Substitutions in a minibinder against a nucleoside deaminase

The target was a nucleoside deaminase from Microbacterium sp.

Target sequence: MLRVAKDEALAGLAEGGIPIGAALFDSAGRLLGSGHNRRVQDDDAAMHAETAAFHAAGRQRSYRDTTMVTTLSPCWYCSGLVRQFGIGRVIVGDDVSFLGGQDWLAENGVEVIVVNDPELISLMGAFIRDDPTLWNEDIGEG

Starting binder: QLPTEEERESAARTFGEKLREMLDEALRREREGESEDDRREGREAPDRIRRAARRLSGISPNMPDYFQ

Predicted starting complex, target first:
Amino acid sequence: MLRVAKDEALAGLAEGGIPIGAALFDSAGRLLGSGHNRRVQDDDAAMHAETAAFHAAGRQRSYRDTTMVTTLSPCWYCSGLVRQFGIGRVIVGDDVSFLGGQDWLAENGVEVIVVNDPELISLMGAFIRDDPTLWNEDIGEG
Amino acid sequence: QLPTEEERESAARTFGEKLREMLDEALRREREGESEDDRREGREAPDRIRRAARRLSGISPNMPDYFQ
């Protein structure tokens, strides 16, 4: 699961964007959709990795038994997406570089699994060091 | 829980390998693309991939060796 999100993050970076990836899986572990942050690529500040993956998955009858895998702790509105549609589990690759709404999710019945993958932390750290202005824009601090 | 030096070098190797795969695919699409759009994408992707490699140079000093 996490490998798909890692590949999306790297694809985003290769396109000149922010290296955050996500993927949505069904209860059998089948990929429903994946995506990466598209703030730069599509000039769309609201298209975070989680929203891109959710969009790529298309309409599902139920999200209750799905898993959202993301390379970085979901921001506040992506956490809202998870709660609004009842996504049952979130796997977080990195809650060191950024900590968003995952505690709120855990308090409200979402299973939150934090991996803190050293590769993802290194990737995000290098990006933030190289382009802090772009990072601050994406978290609303620009 | 910041990554150790060994963890950073492992990340550099992993991401370097993936960027190399993406570069190889871009070059293949340039040569063998089934449409002009595919071949154009194959021609244009290497500069973006090299830029991504330069942005990641902070992970490990050895990362740029794959793309220089």
């Amino acid at each position: 699961m996490l490998r798909v999100a890692k590949d999306e993050a790297l694809a985003g970076l290769a396109e000149g964007g922010i290296p955050i990836g996500a993927a949505l899986f069904d209860s059998a572990g089948r990929l429903l959709g994946s995506g990466h942050n598209r703030r730069v690529q599509d000039d769309d500040a609201a298209m975070h990795a989680e929203t891109a993956a959710f969009h790529a998955a298309g309409r599902q009858r139920s999200y209750r038994d799905t898993t959202m895998v993301t390379t970085l702790s979901p921001c506040w509105y992506c956490s809202g997406l998870v709660r609004q549609f009842g996504i049952g589990r979130v796997i977080v690759g990195d809650d060191v570089s950024f900590l968003g709404g995952q505690d709120w999710l855990a308090e409200n019945g979402v299973e939150v699994i934090v991996v803190n993958d050293p590769e993802l932390i290194s990737l995000m750290g290098a990006f933030i060091r190289d382009d802090p202005t772009l990072w601050n824009e994406d978290i609303g601090e620009g | 829980q910041l990554p150790t030096e060994e963890e950073r070098e492992s990340a550099a190797r992993t991401f370097g390998e993936k960027l190399r795969e993406m570069l190889d695919e871009a070059l293949r699409r340039e040569r063998e693309g089934e449409s002009e759009d595919d071949r154009r994408e194959g021609r244009e992707a290497p500069d973006r991939i090299r830029r991504a490699a330069r942005r990641l140079s902070g992970i490990s000093p050895n990362m740029p060796d794959y793309f220089q």

All structures and binding changes described here were predicted by computation, and none was measured.

The first mutant combined E7M, R8N and K18V in the binder's first helix, and predicted binding was greatly reduced. E7 had rested against target P118, R8 had grazed target S122, and K18 had contacted target L10 while forming a salt bridge with target D7. Valine cannot keep that charge pairing, but the mutant had no reliable pose to reveal which change mattered.

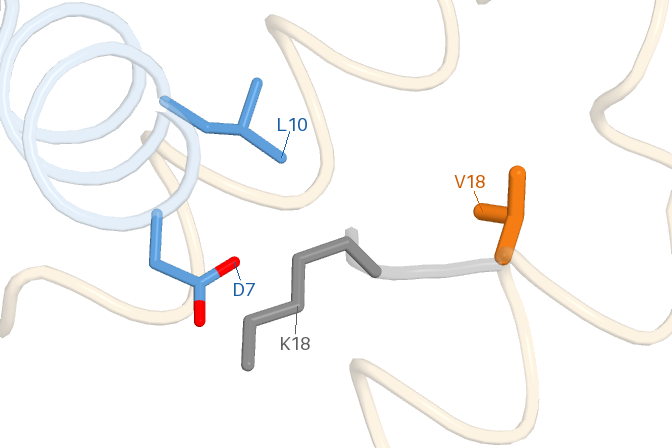
Binder K18V overlaid on the earlier pose near target D7 and L10, with the old side chain gray, the new one orange and target residues blue. Here and below, any dashes link polar atoms that lie close in one sampled model; some don't hold up in repeat predictions, and the text doesn't count them.

T14S with M63F was predicted to strengthen binding greatly, and this mutant replaced the starting design as the incumbent. In helix 1, serine kept threonine's hydrogen bond to target E119 but lost its packing there. Position 63, in helix 3, made no lasting target contact before or after, so the contacts did not explain the gain.

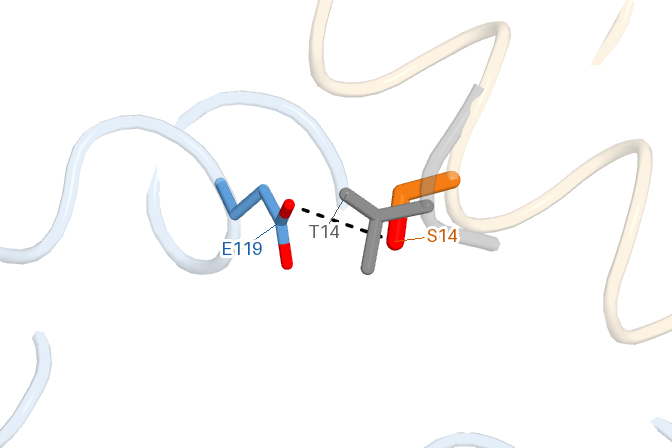
Binder T14S beside target E119.

R55V, alone in helix 2, was predicted to be severely damaging. The arginine had lain against target F127 and D130 and formed salt bridges with target D130 and D131. The short, uncharged valine left the binder without a dependable placement, suggesting that this incumbent relied on those bridges.

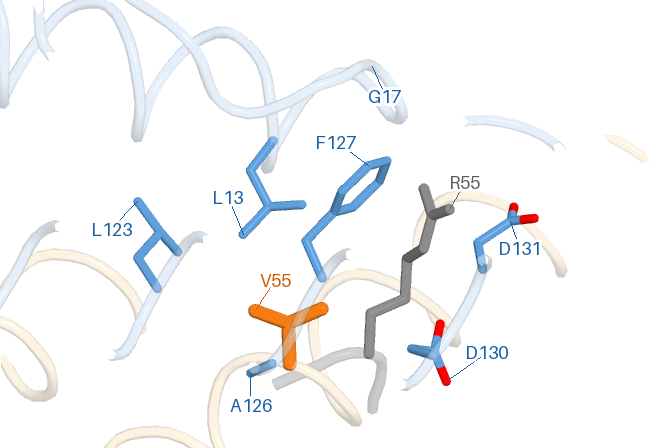
Binder R55V with target L13, F127, D130 and D131.

Pairing A11R with I59Y sharply reduced predicted binding. A11 in helix 1 had sat against target E119, and I59 in helix 2 against target S122 and A126. Both replacements were larger and may have crowded the target helix, although no clear pose emerged to confirm this.

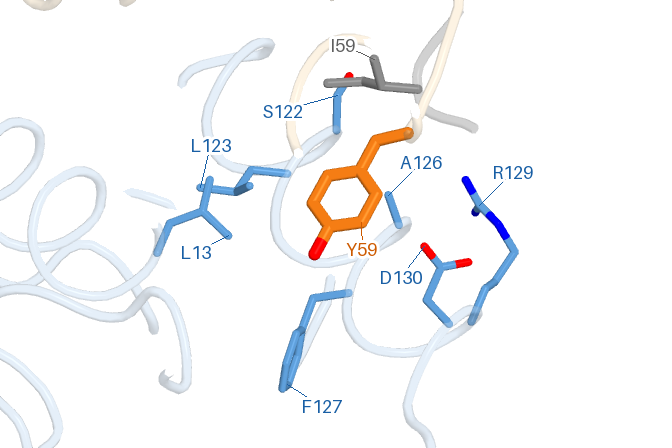
Binder I59Y near target S122, L123 and A126.

L19M and R55N together were predicted to weaken binding substantially. L19 in helix 1 had made a hydrophobic contact with target L10. Methionine might have preserved it, whereas neutral asparagine could not replace the salt bridges of binder R55. The mutant's own contacts remained uncertain.

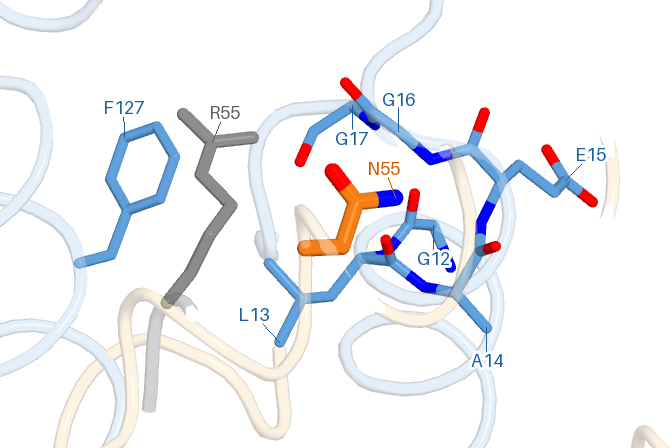
Binder R55N overlaid on the earlier pose, near target L13, G16 and F127.

With A52P and L56I, both in helix 2, predicted binding was greatly reduced. Both original residues had touched target L13, and L56 also reached target L123. Proline tends to disrupt helices and isoleucine branches close to the backbone, so either could have disturbed this patch. No convincing complex was obtained.

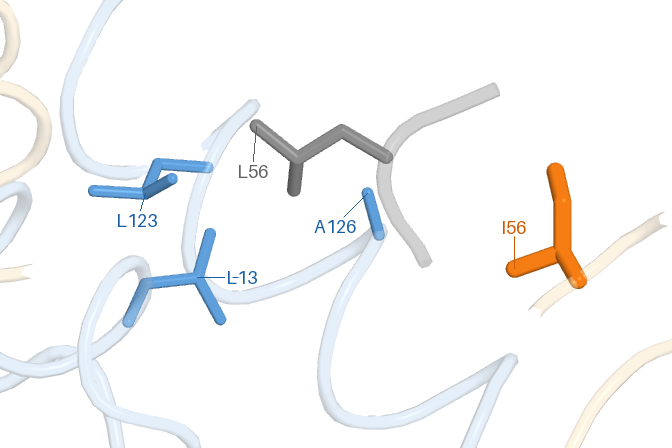
Binder L56I overlaid on the earlier pose, near target L13, L123 and A126.

The combination of E21R, E36D and R55V was predicted to be highly damaging. Neither E21 in helix 1 nor E36 in helix 2 had engaged the target consistently. The binder could not be placed reliably, as had already happened with R55V alone.

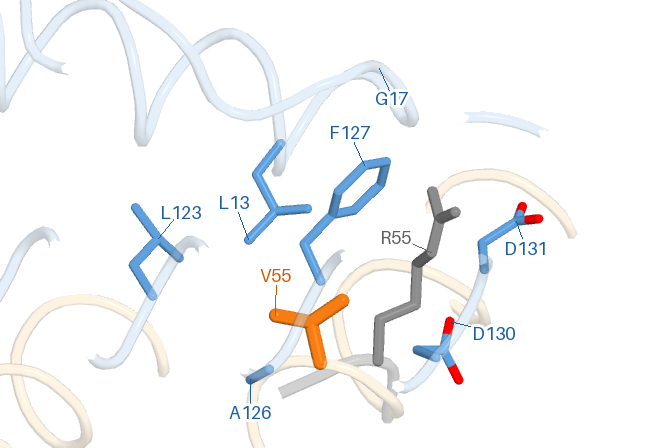
Binder R55V among target L13, F127, D130 and D131.

The single substitution E25R in helix 1 was predicted to weaken binding markedly. E25 had no persistent target contact, yet the mutant lacked a settled pose. Reversing the charge might have upset the binder's own electrostatics, but the contacts offered no explanation.

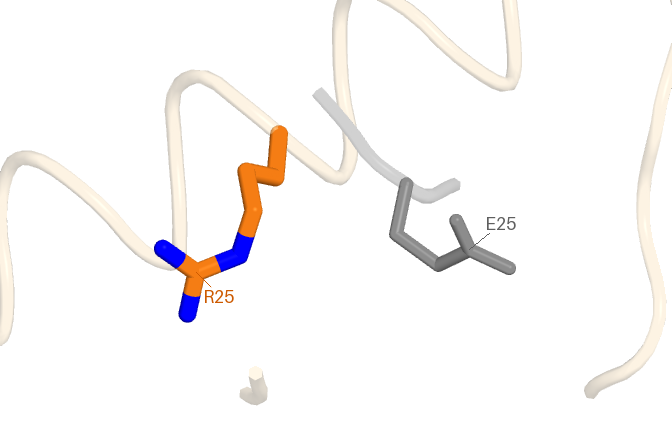
Binder E25R overlaid on the earlier pose, with no target residue close enough to draw.

A mutant carrying L2F, S14K and I59F had greatly reduced predicted binding. In the binder's opening loop, F2 packed against target V96, which leucine had only brushed. K14 exchanged a hydrogen bond to target E119 for packing and a salt bridge, and F59 reached target L123 as well as S122 and A126. These contacts did not explain the loss, and showed that a fuller-looking interface need not fare better.

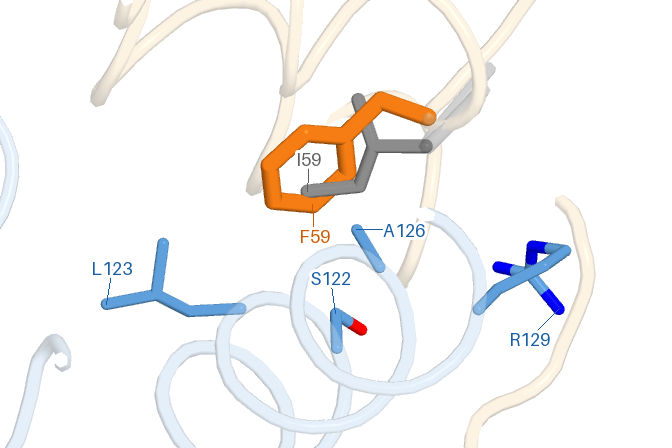
Binder I59F with target S122, L123, A126 and R129.

E7M plus L56W was predicted to be very damaging. E7 had contacted target P118, while L56 had fitted against target L13 and L123. Tryptophan may have been too bulky for that hydrophobic spot, though it was not tested alone and the mutant's placement was unresolved.

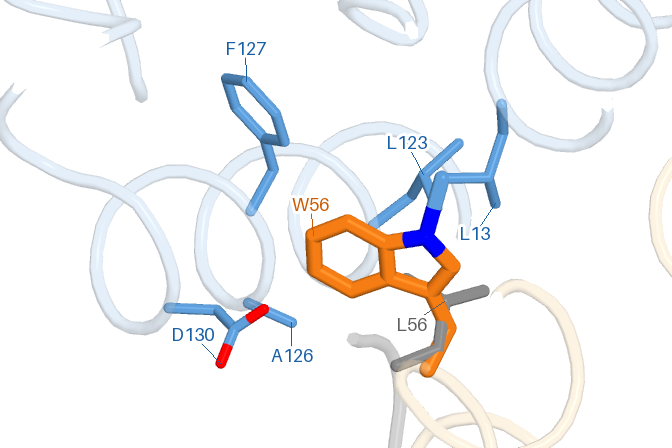
Binder L56W near target L13, L123 and F127.

Introducing S10M, A11S and L19W into helix 1 steeply reduced predicted binding. S10 had skimmed target E119, A11 had packed against it, and L19 had met target L10. No trustworthy pose remained. Extra bulk at binder position 19 or serine's weaker helix preference at 11 could have contributed.

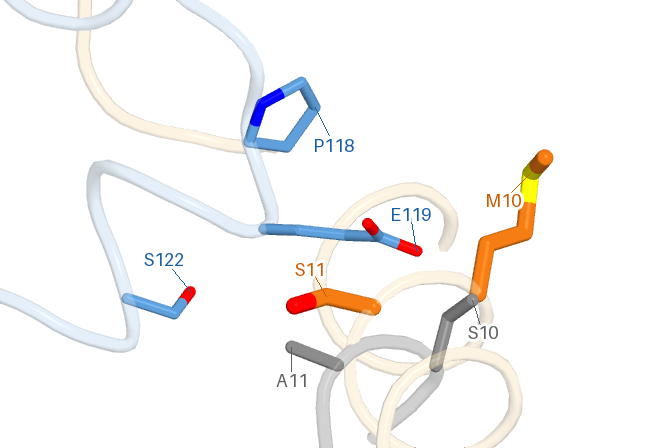
Binder A11S and S10M with target P118, E119 and S122.

R48H with R55G, both in helix 2, was predicted to weaken binding greatly. R48 had lain against target E15, and R55 had paired with target D130 and D131. The mutant had no well-defined pose, plausibly because it lost positive charge beside acidic target residues and gained a helix-loosening glycine.

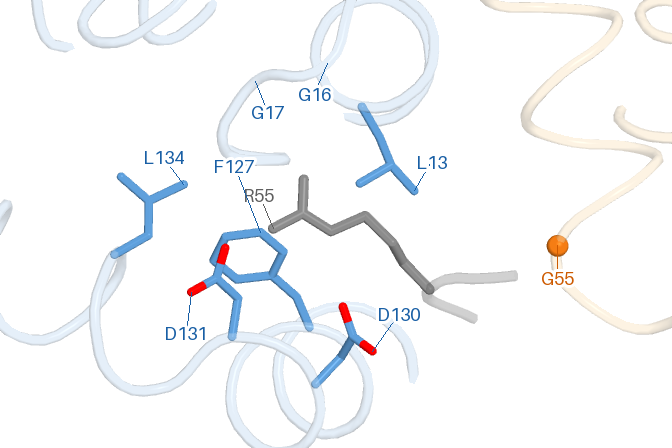
Binder R55G overlaid on the earlier pose, near target F127, D130 and D131.

On its own, D65Q in helix 3 was predicted to be strongly damaging. The aspartate had made no stable target contact, so the contacts could not explain why removing its charge left the binder's placement uncertain.

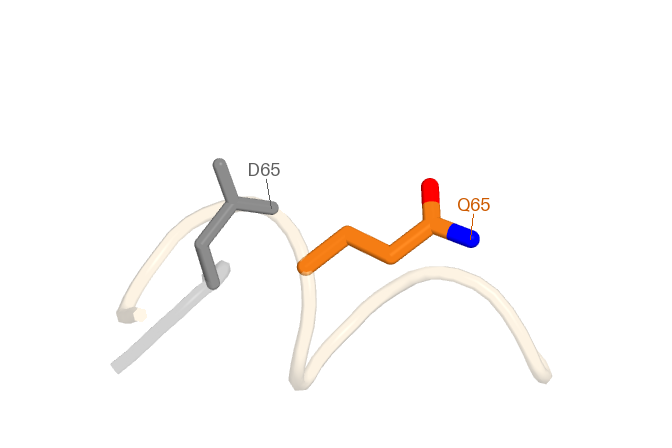
Binder D65Q overlaid on the earlier pose, with no target residue within drawing range.

With P46A in helix 2, predicted binding was improved, and the substitution joined T14S and M63F in the incumbent. Neither proline nor alanine held a contact with the target. Alanine restores a backbone hydrogen-bond donor, so it may have steadied the helix that carried binder R48, A52, R55 and L56.

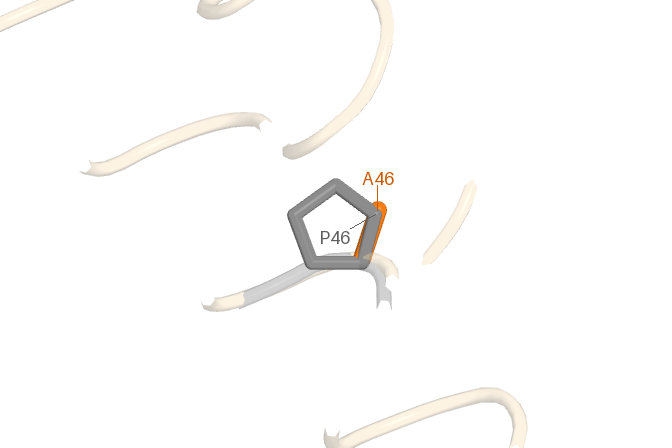
Binder P46A, with no target residue near enough to show.

Together, K18Y, R48H and A52W were predicted to weaken binding severely. In the incumbent, K18 touched target L10 and lay near the like charge of target R3, R48 met target E15, and A52 met target L13. Any relief of repulsion may have been outweighed by putting tryptophan in an alanine's space, but there was no reliable pose to check.

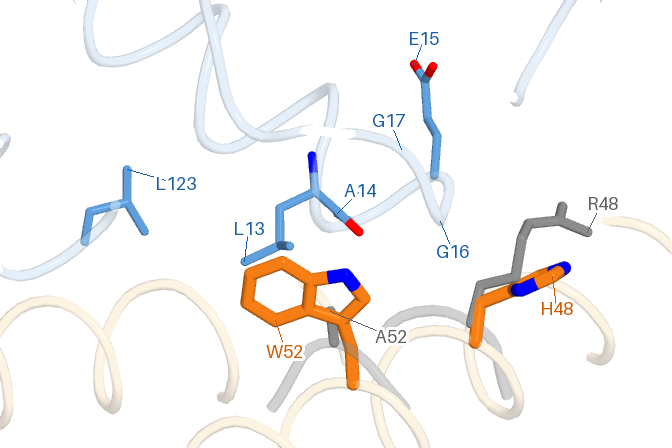
Binder A52W and R48H overlaid on the earlier pose, near target L13, A14 and E15.

The helix 1 substitutions R8Q, S14T and F15L left predicted binding greatly reduced. R8 had only grazed target S122, and S14 had hydrogen-bonded to target E119, whereas F15 had spanned target K6, L10, E119 and L123. Losing that broad aromatic ring was a plausible cause, though it was not isolated and the new contacts could not be established.

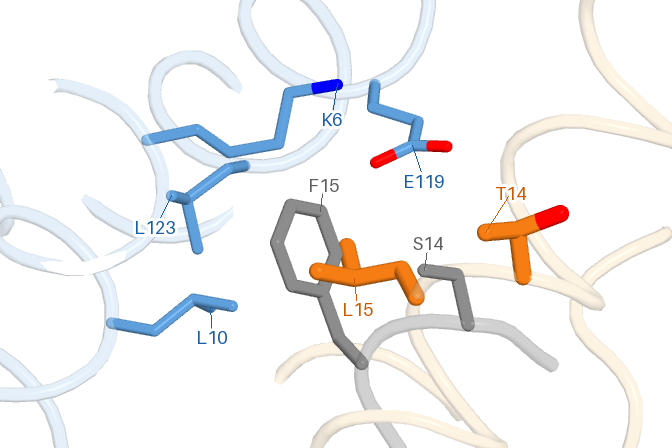
Binder F15L and S14T with target K6, L10, E119 and L123.

Combining E36D, R55V and D65Q was predicted to be advantageous, and all three entered the incumbent. V55 gave up the salt bridges but stayed against target F127 and D130 and gained hydrophobic contact with target L13. Binder positions 36 and 65 still had no regular target contact. Elsewhere, binder P3, L56 and I59 lost their packing against target S122, L123 and A126, respectively.

Each of these substitutions had appeared in a much poorer mutant, R55V and D65Q even singly. P46A was now present and may have let helix 2 accommodate valine, but the combination itself was also new, so no single change could take the credit.

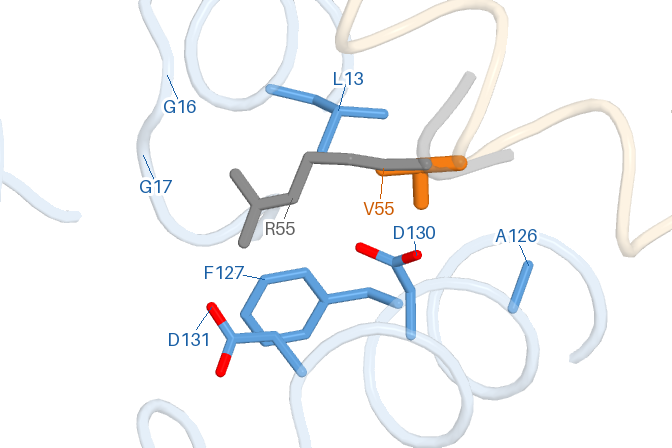
Binder R55V alongside target L13, F127, D130 and D131.

S14T with F15Y left predicted binding essentially unchanged, and the incumbent was kept. S14 by now only brushed target E119, whereas T14 packed against it and formed a hydrogen bond. Y15 lost target K6, retained target L10, E119 and L123, and hydrogen-bonded to the E119 backbone. Binder L56 and I59 regained target L123 and A126, while V55 lost target L13, so gains and losses may have balanced.

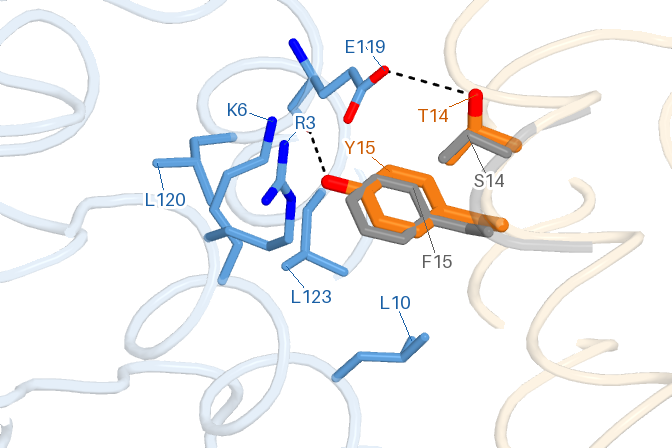
Binder F15Y and S14T near target K6, L10, E119 and L123.

The best design overall carried T14S, E36D, P46A, R55V, M63F and D65Q. Its predicted binding was greatly improved over the start, and its interface was modelled with confidence.

Final binder: QLPTEEERESAARSFGEKLREMLDEALRREREGESDDDRREGREAADRIRRAARVLSGISPNFPQYFQ

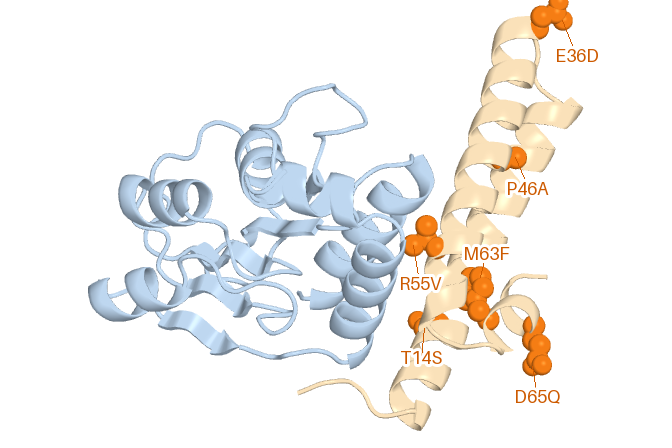
The whole final complex, with the target pale blue, the binder pale orange and side chains that differ from the start as orange spheres.

For this target, the predictions favored two binder helices laying mostly hydrophobic side chains over target L10, L13, L123 and F127. In helix 1, that meant an aromatic ring at 15, with tyrosine tolerated alongside S14T, and K18, L19 and M22 around target L10. Small residues at binder positions 11 and 14 suited target E119, while binder P3 and E7 covered target P118. In helix 2, A52 and L56 met target L13, R48 met target E15, I59 met target S122, and the G58 backbone hydrogen-bonded to target R129. Binder position 55 depended on context: arginine was preferred beside target D130 and D131 in the earlier design, and valine only in company with P46A, E36D and D65Q.

The predictions also favored alanine over proline at binder position 46. They disfavored mutants with bulkier residues at 11, 19, 52, 56 or 59, proline at 52 or leucine at 15, although each came with other substitutions. Charge changes away from the interface called for caution too, since E25R and D65Q were each predicted to be highly damaging when tried alone.